The target was large ribosomal subunit protein uL18.

Target sequence: MNTKRVLRTKRKLRIRAKISGTGERPRLSVYRSNNAIEVQAIDDTKQVTVAFAHVFTKNTAGARQAGADVAKKLIELGITRVIFDRGGYRYHGVIKALADAAREGGLKF

Starting nanobody, numbered sequentially along its chain: QVQLQESGGGLVQPGSSLRLSCAASGFTADGFEEAWVRQAPGKGPEWVSSILVPYGYIWYATSVKGRFSISRDNPSKTLYLQMNSLRPEDSAVYYCARYELRDGHPPKIYRGQGTQVTVSS

Backbone model:
């Protein structure tokens, strides 16, 4: 009986349905590489990125800079509301620092 | 594959202007951010300005806003940075960078070899 796999799949689909950006409320998608932190603000209805930030360090200071940078870009476009998508990363350390800085920069999520 | 080549750097006095160019060659994508990033000796890279192609949205670091102007000639695939009222703290190697953006994937990152800007008092 594959009940756990079916329930896990249904949960993933419900999470995916709740994380869908628009032009008025884009989705913040975070990615960590070996040497960088990147965040995209995505309008999923048009499949386009409306703002992007890249910083050349993966520590918490770099994460705060990335969050501040993307927030600045979105605020200048008149966008204040976003959906935060941590992309499977744990919500602590670098990811939390990025989210905190984005909120301090004026984004609501 | 995209190749980026910067030019236009030099040694200038404070208050002077310079115009940097970044020529892109090779295959190119439809949607990307191009940016100027600078790095002074002993410091980490510092973002200066960006343009989001094709929408034309433009952003500046606070330290350069009002003095620098980014633009792009899309047909020639050339990115520009007009730098006015240069200060000694603007001295750095200036790189152009391109981030080809993909949802859920790391961006493809291209960076040129850089051009030196030196502002001496």

All structures and binding outcomes described here were predicted by computer, and none was measured.

## Variant 1: L101I

Leu101, in the binder's CDR3, lay against target Gln40, Thr49 and Phe52. With L101I, the design scored far below the start, which remained the current lead. No reliable binding pose was found. Isoleucine branches closer to the backbone than leucine, so it probably fitted this site poorly despite having the same volume.

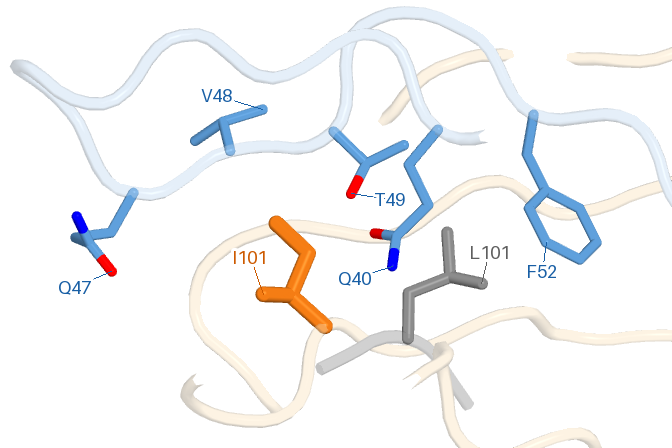
L101I, with the old side chain in gray, the new one in orange, and target residues including Gln40, Thr49 and Phe52 in blue. These views use one predicted model apiece and draw its polar contacts as dashes; only those that persist from model to model count as bonds in the text.

## Variant 2: P107A

P107A replaced a CDR3 proline that touched target Glu38 and Phe52. The variant came out ahead in the prediction and became the current lead. Ala107 kept the Phe52 contact and formed a backbone hydrogen bond to Glu38. Unlike proline, alanine has a backbone NH to donate, which may explain the gain, although contacts elsewhere also shifted.

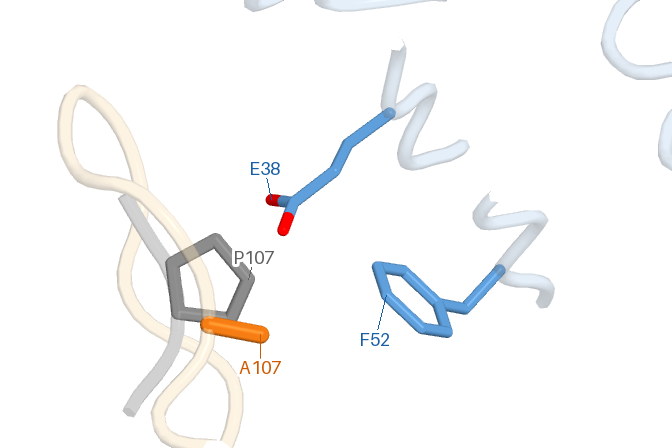
P107A beside target Glu38 and Phe52.

## Variant 3: Y57D

In CDR2, Tyr57 rested on target Val50 and Leu77. Y57D was predicted to be strongly deleterious and was discarded. The complex could not be modelled with confidence, plausibly because a short, charged aspartate is a poor partner for two hydrophobic side chains.

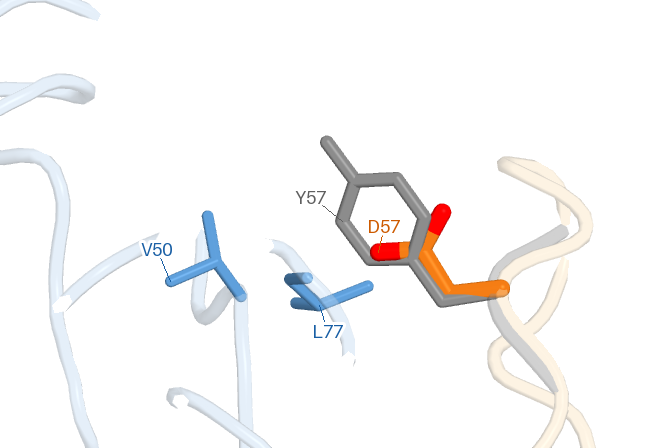
Y57D overlaid on the current lead's pose, near target Val50 and Leu77.

## Variant 4: E33Y + Y99F

E33Y + Y99F altered two binder residues touching target Phe52. Glu33 in CDR1 also formed a salt bridge with target Lys73, while Tyr99 in CDR3 reached target His54. The pair scored below the current lead. Both new rings kept the packing contacts, but the salt bridge disappeared, and binder Trp59 lost several interactions with the target helix. These losses were a likely cause, though this variant could not separate the two substitutions.

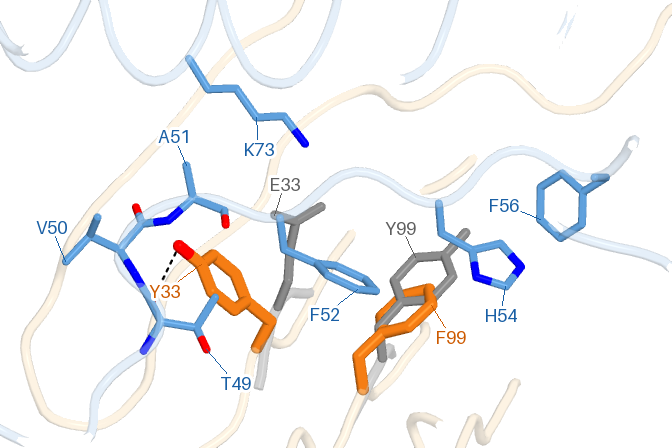
E33Y + Y99F among target residues including Phe52, His54 and Lys73.

## Variant 5: A107K

A107K placed a long, charged side chain where binder Ala107 met target Glu38 and Phe52. The predicted effect was strongly negative, and no dependable pose emerged. Lysine might in principle have paired with Glu38, but the space beside Phe52 was probably too tight for it.

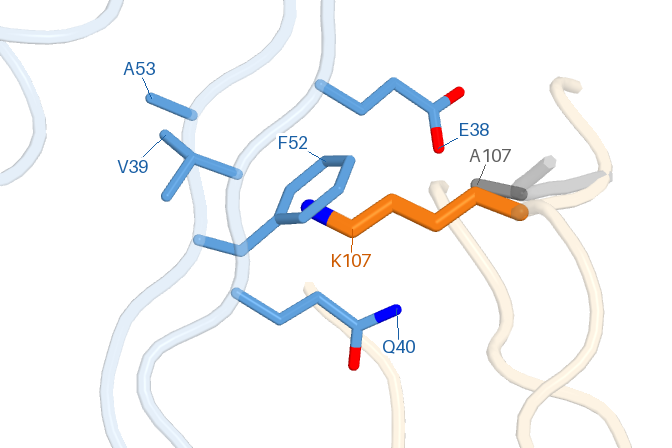
A107K superimposed on the current lead's pose, with target Glu38, Gln40 and Phe52.

## Variant 6: R102N + A107F

The backbone of CDR3 Arg102 was hydrogen-bonded to target Gln40, and binder Ala107 adjoined target Glu38 and Phe52. R102N + A107F came out far behind in the prediction, with no convincing placement on the target. Crowding at position 107 would agree with the lysine result, but R102N may also have contributed.

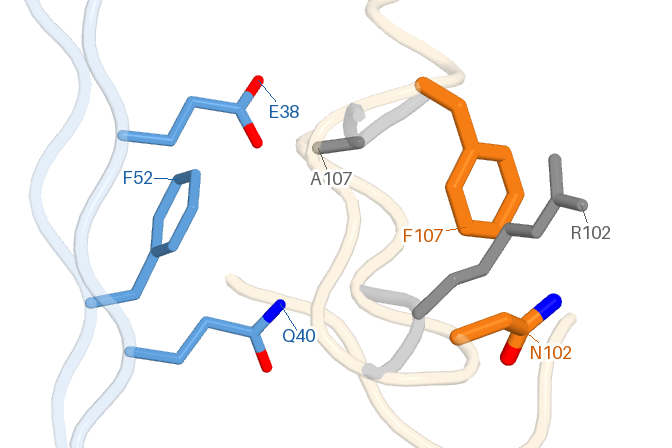
R102N + A107F laid onto the current lead's pose, near target Glu38, Gln40 and Phe52.

## Variant 7: Y99F + P106M

Within CDR3, Tyr99 contacted target Phe52 and His54, and Pro106 lay against target Tyr31. Y99F + P106M scored below the current lead. Its pose was too uncertain for contacts to explain the result. Losing either the tyrosine hydroxyl or proline's restraint on the loop could have been responsible.

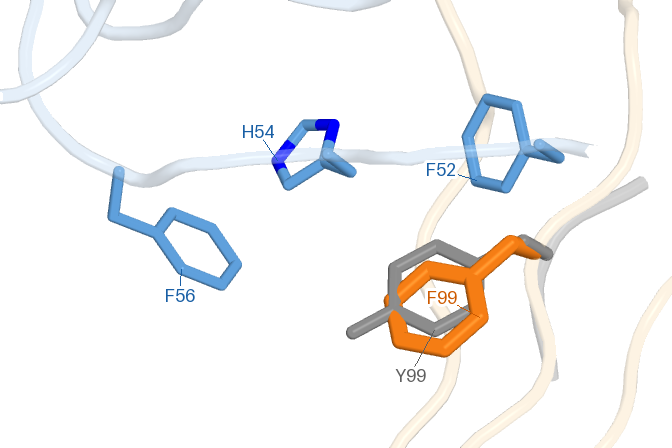
The Y99F substitution overlaid on the current lead's pose, beside target Phe52, His54 and Phe56.

## Variant 8: P106L

P106L changed only the binder proline that touched target Tyr31. It was predicted to be highly deleterious, and the binder had no well-defined position. Since leucine is also nonpolar, the result suggested that proline supplied something more specific, such as a fixed backbone bend or a compact fit against the aromatic ring.

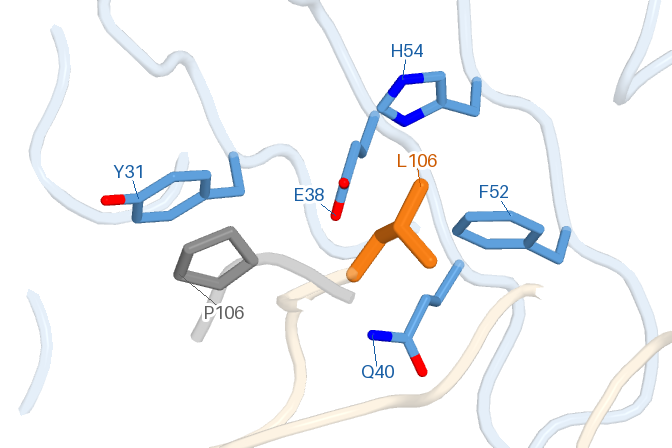
P106L placed on the current lead's pose, with target Tyr31, Glu38 and Gln40.

## Variant 9: E33L

Binder Glu33 leaned on target Phe52 and paired with target Lys73. E33L, which made this side chain nonpolar, scored far below the current lead. No trustworthy complex was obtained. Leucine could offer Lys73 neither a countercharge nor a hydrogen bond, which probably made that lysine costly to cover.

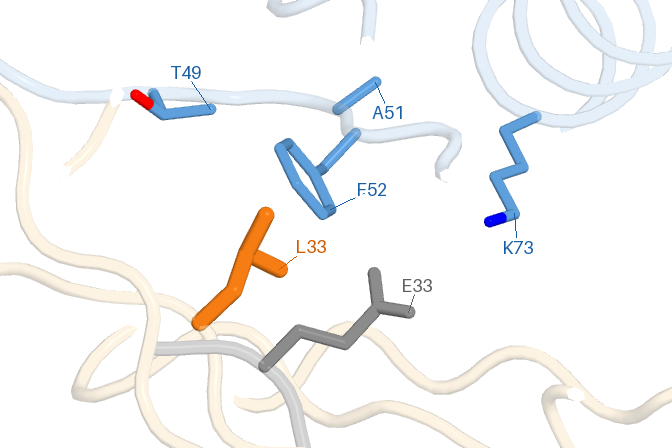
E33L near target Thr49, Ala51, Phe52 and Lys73.

## Variant 10: E33Y

E33Y alone replaced the same glutamate, the partner of target Phe52 and Lys73. The predicted effect was negative, so Glu33 stayed. Tyr33 retained the Phe52 contact and hydrogen-bonded to Lys73, while binder Tyr60 lost its backbone hydrogen bond to target Lys72. Taken with E33L, this suggested that a neutral polar group only partly replaced the salt bridge.

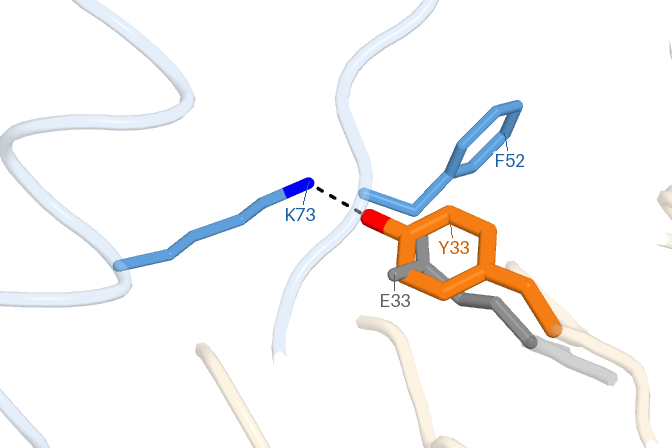
E33Y with target Phe52 and Lys73.

## Variant 11: S50P + Y55K

In CDR2, Ser50 only grazed target Lys73, whereas Tyr55 covered target Val48 and Val50. S50P + Y55K fell far behind in the prediction and gave no reliable pose. Proline may have distorted the binder's backbone, or lysine may have been ill suited to the two valines; neither was tested alone.

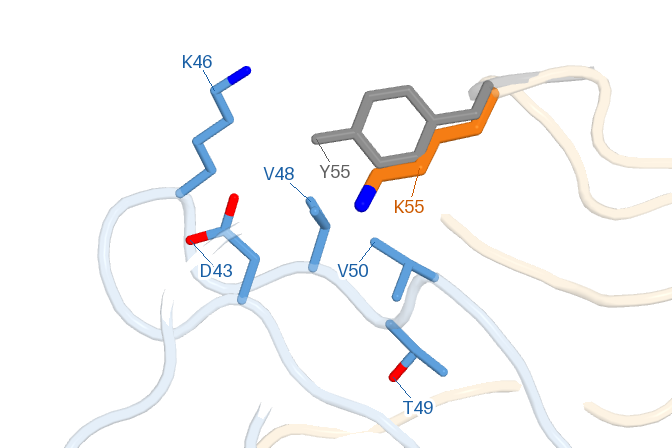
The Y55K substitution superimposed on the current lead's pose, near target Lys46, Val48 and Val50.

## Variant 12: G31M

G31M added a side chain at CDR1 Gly31, which had made no lasting contact with the target. The predicted effect was large and positive, and the variant became the current lead, carrying P107A + G31M.

Met31 lay against Val48 and Thr49 on a target strand. Elsewhere, the framework regained contact with target Phe56, while binder Arg102 lost its hydrogen bond to target Gln40 and binder Asp103 its salt bridge with target Arg27. The newly buried nonpolar surface probably outweighed those losses.

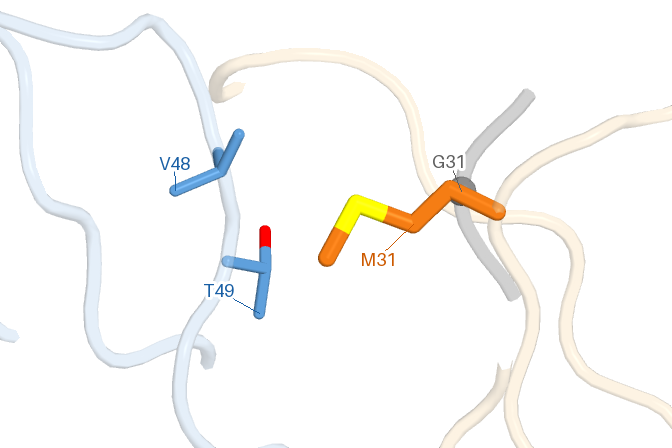
G31M beside target Val48 and Thr49.

## Variant 13: Y57M

Binder Tyr57 now touched only target Leu77. Exchanging its ring for a flexible chain, Y57M, was predicted to be deleterious. Met57 reached both Val50 and Leu77 of the target, so its contacts did not explain the decline. With the larger penalty for aspartate, the result suggested that nonpolar character helped here and a rigid ring helped further.

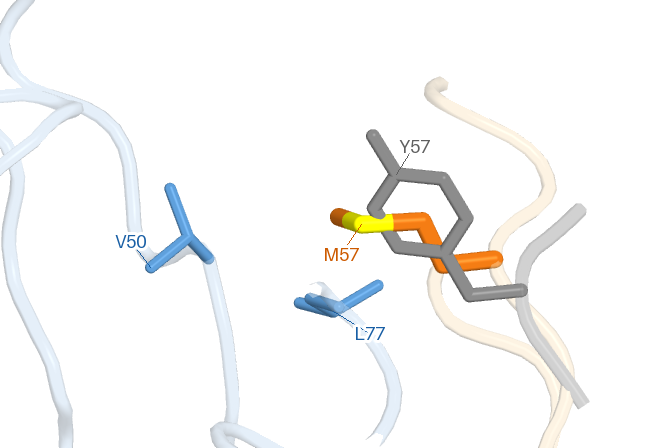
Y57M next to target Val50 and Leu77.

## Variant 14: P106E + A107F

P106E + A107F replaced neighbouring CDR3 residues, the first touching target Tyr31 and the second target Glu38 and Phe52. The variant scored far below the current lead and could not be placed with confidence. The individual effects were unresolved, but the outcome fitted the apparent preference for proline followed by a small residue.

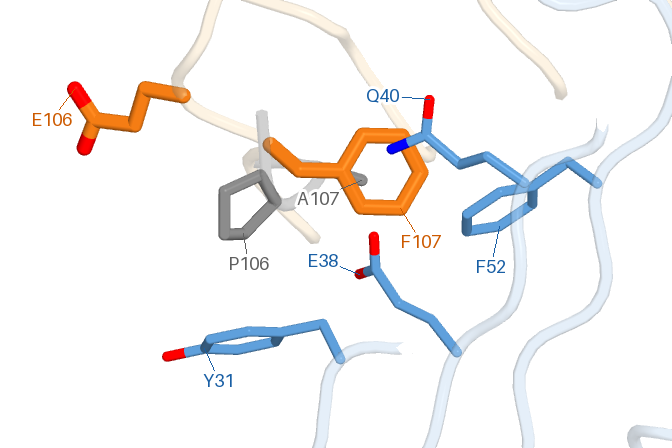
P106E + A107F overlaid on the current lead's pose, with target Tyr31, Glu38, Gln40 and Phe52.

## Variant 15: D103P

Asp103 in CDR3 touched target Gln47 and sat near the like charge of target Asp44. D103P was predicted to be beneficial and joined P107A + G31M in the current lead. Pro103 nestled against target Ile42, Gln47 and Val48, and the backbones of binder Gly104 and His105 gained hydrogen bonds to target Tyr31. Proline probably relieved charge repulsion while adding nonpolar contact and holding the loop in a useful shape.

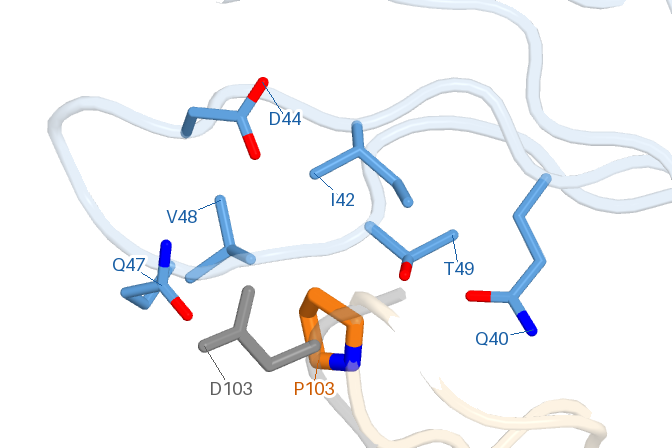
D103P among target Ile42, Asp44, Gln47 and Val48.

## Variant 16: R102E

R102E reversed the charge of binder Arg102, which by now only brushed target Gln40. It was predicted to be neutral and was not carried forward. Glu102 made the same marginal contact, suggesting that this side chain contributed little whatever its charge.

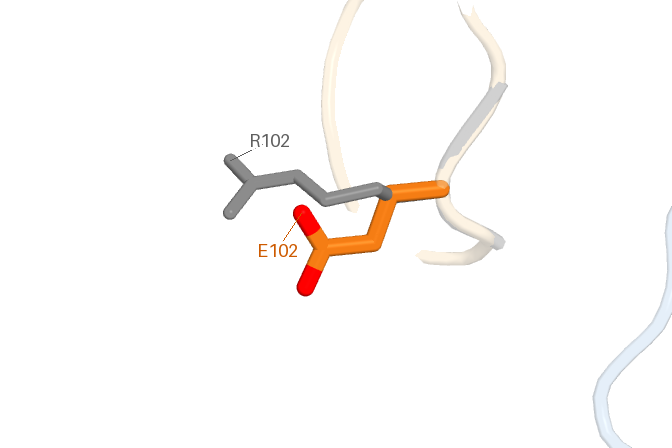
R102E, with no target residue near enough to be drawn.

## Variant 17: Y99F

Y99F, this time alone, removed the hydroxyl from the binder ring touching target Phe52 and His54. The variant scored about level with the current lead, which was retained. Phe99 kept both contacts and also reached target Phe56, so the ring appeared to matter more than the hydroxyl. This pointed to the accompanying substitutions as the likelier liabilities in variants 4 and 7, although those were built on an earlier lead.

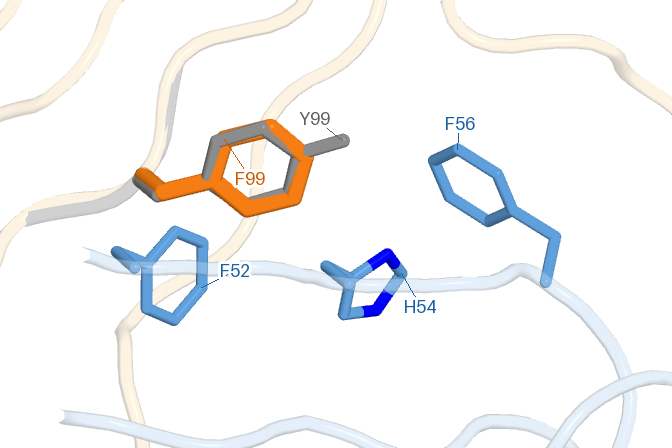
Y99F with target Phe52, His54 and Phe56.

## Variant 18: M31T + P106G

Binder Met31 covered target Val48 and Thr49, and binder Pro106 rested on target Tyr31. M31T + P106G came out behind in the prediction. Thr31 made no persistent contact, and Gly106 only skimmed target Tyr31, Glu38 and Gln40. Lost packing at either site or both probably accounted for the decline.

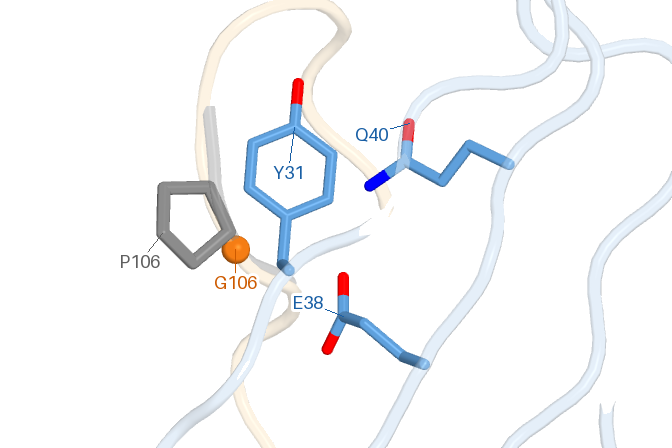
The P106G substitution near target Tyr31, Glu38 and Gln40.

## Variant 19: M31W + I109V

M31W + I109V enlarged the CDR1 residue on target Val48 and Thr49 and shortened CDR3 Ile109, which touched target His54. The pair scored above the current lead and replaced it. Trp31 kept both contacts and added a hydrogen bond to the backbone of Thr49, while Val109 met target Phe56 as well as His54. Binder Thr62 also gained a hydrogen bond to target Lys72, and binder Tyr55 lost contact with Val48. The indole's broad face and NH group may have suited the target strand, but the gain could not be assigned to either substitution alone.

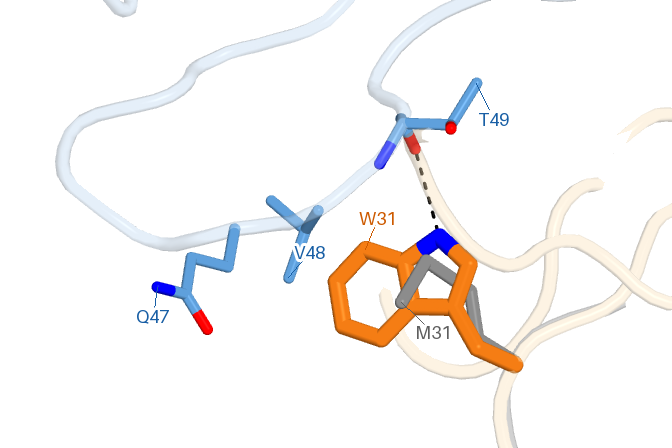
The M31W substitution beside target Gln47, Val48 and Thr49.

## The final design and the target's preferences

Variant 19 was the best design overall. It differed from the start by G31W + D103P + P107A + I109V and came out far ahead of it in the prediction, with a confidently modelled interface.

Final sequence: QVQLQESGGGLVQPGSSLRLSCAASGFTADWFEEAWVRQAPGKGPEWVSSILVPYGYIWYATSVKGRFSISRDNPSKTLYLQMNSLRPEDSAVYYCARYELRPGHPAKVYRGQGTQVTVSS

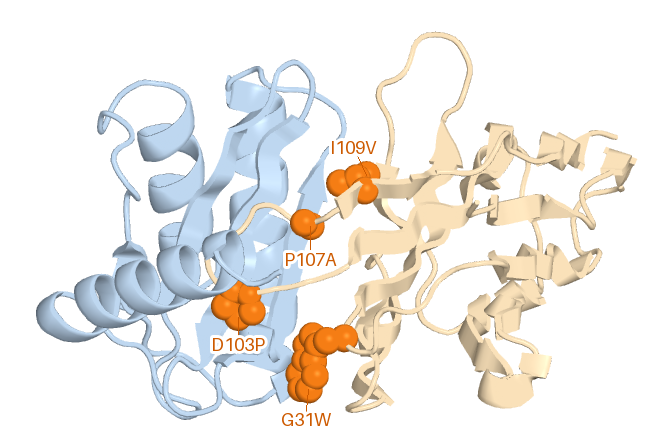
The final complex, with the target in pale blue, the binder in pale orange and side chains that differ from the start as orange spheres.

The predictions favored a binder that covered the target's strands with well-fitted nonpolar groups. At binder position 31, this meant a large side chain, methionine or tryptophan, reaching target Val48 and Thr49. Around target Phe52, it meant an aromatic ring at binder position 99, leucine at 101 and a small residue at 107 whose backbone could hydrogen-bond to target Glu38. Proline was favored at 103, against target Ile42, Gln47 and Val48, and at 106, against target Tyr31.

Along the target helix, the predictions favored glutamate at binder position 33 to pair with Lys73, and tyrosine at 57 to cover Leu77. Binder Trp47 and Trp59 also lay against this helix, but were never varied.

The changes to avoid, according to the predictions, were removing the charge at 33, giving up the ring at 57 (especially for an acid), placing isoleucine at 101, replacing the proline at 106 and adding bulk at 107. An acidic side chain near target Asp44 also appeared unhelpful. By contrast, the charge at binder position 102 and the hydroxyl at 99 could be changed with little predicted effect.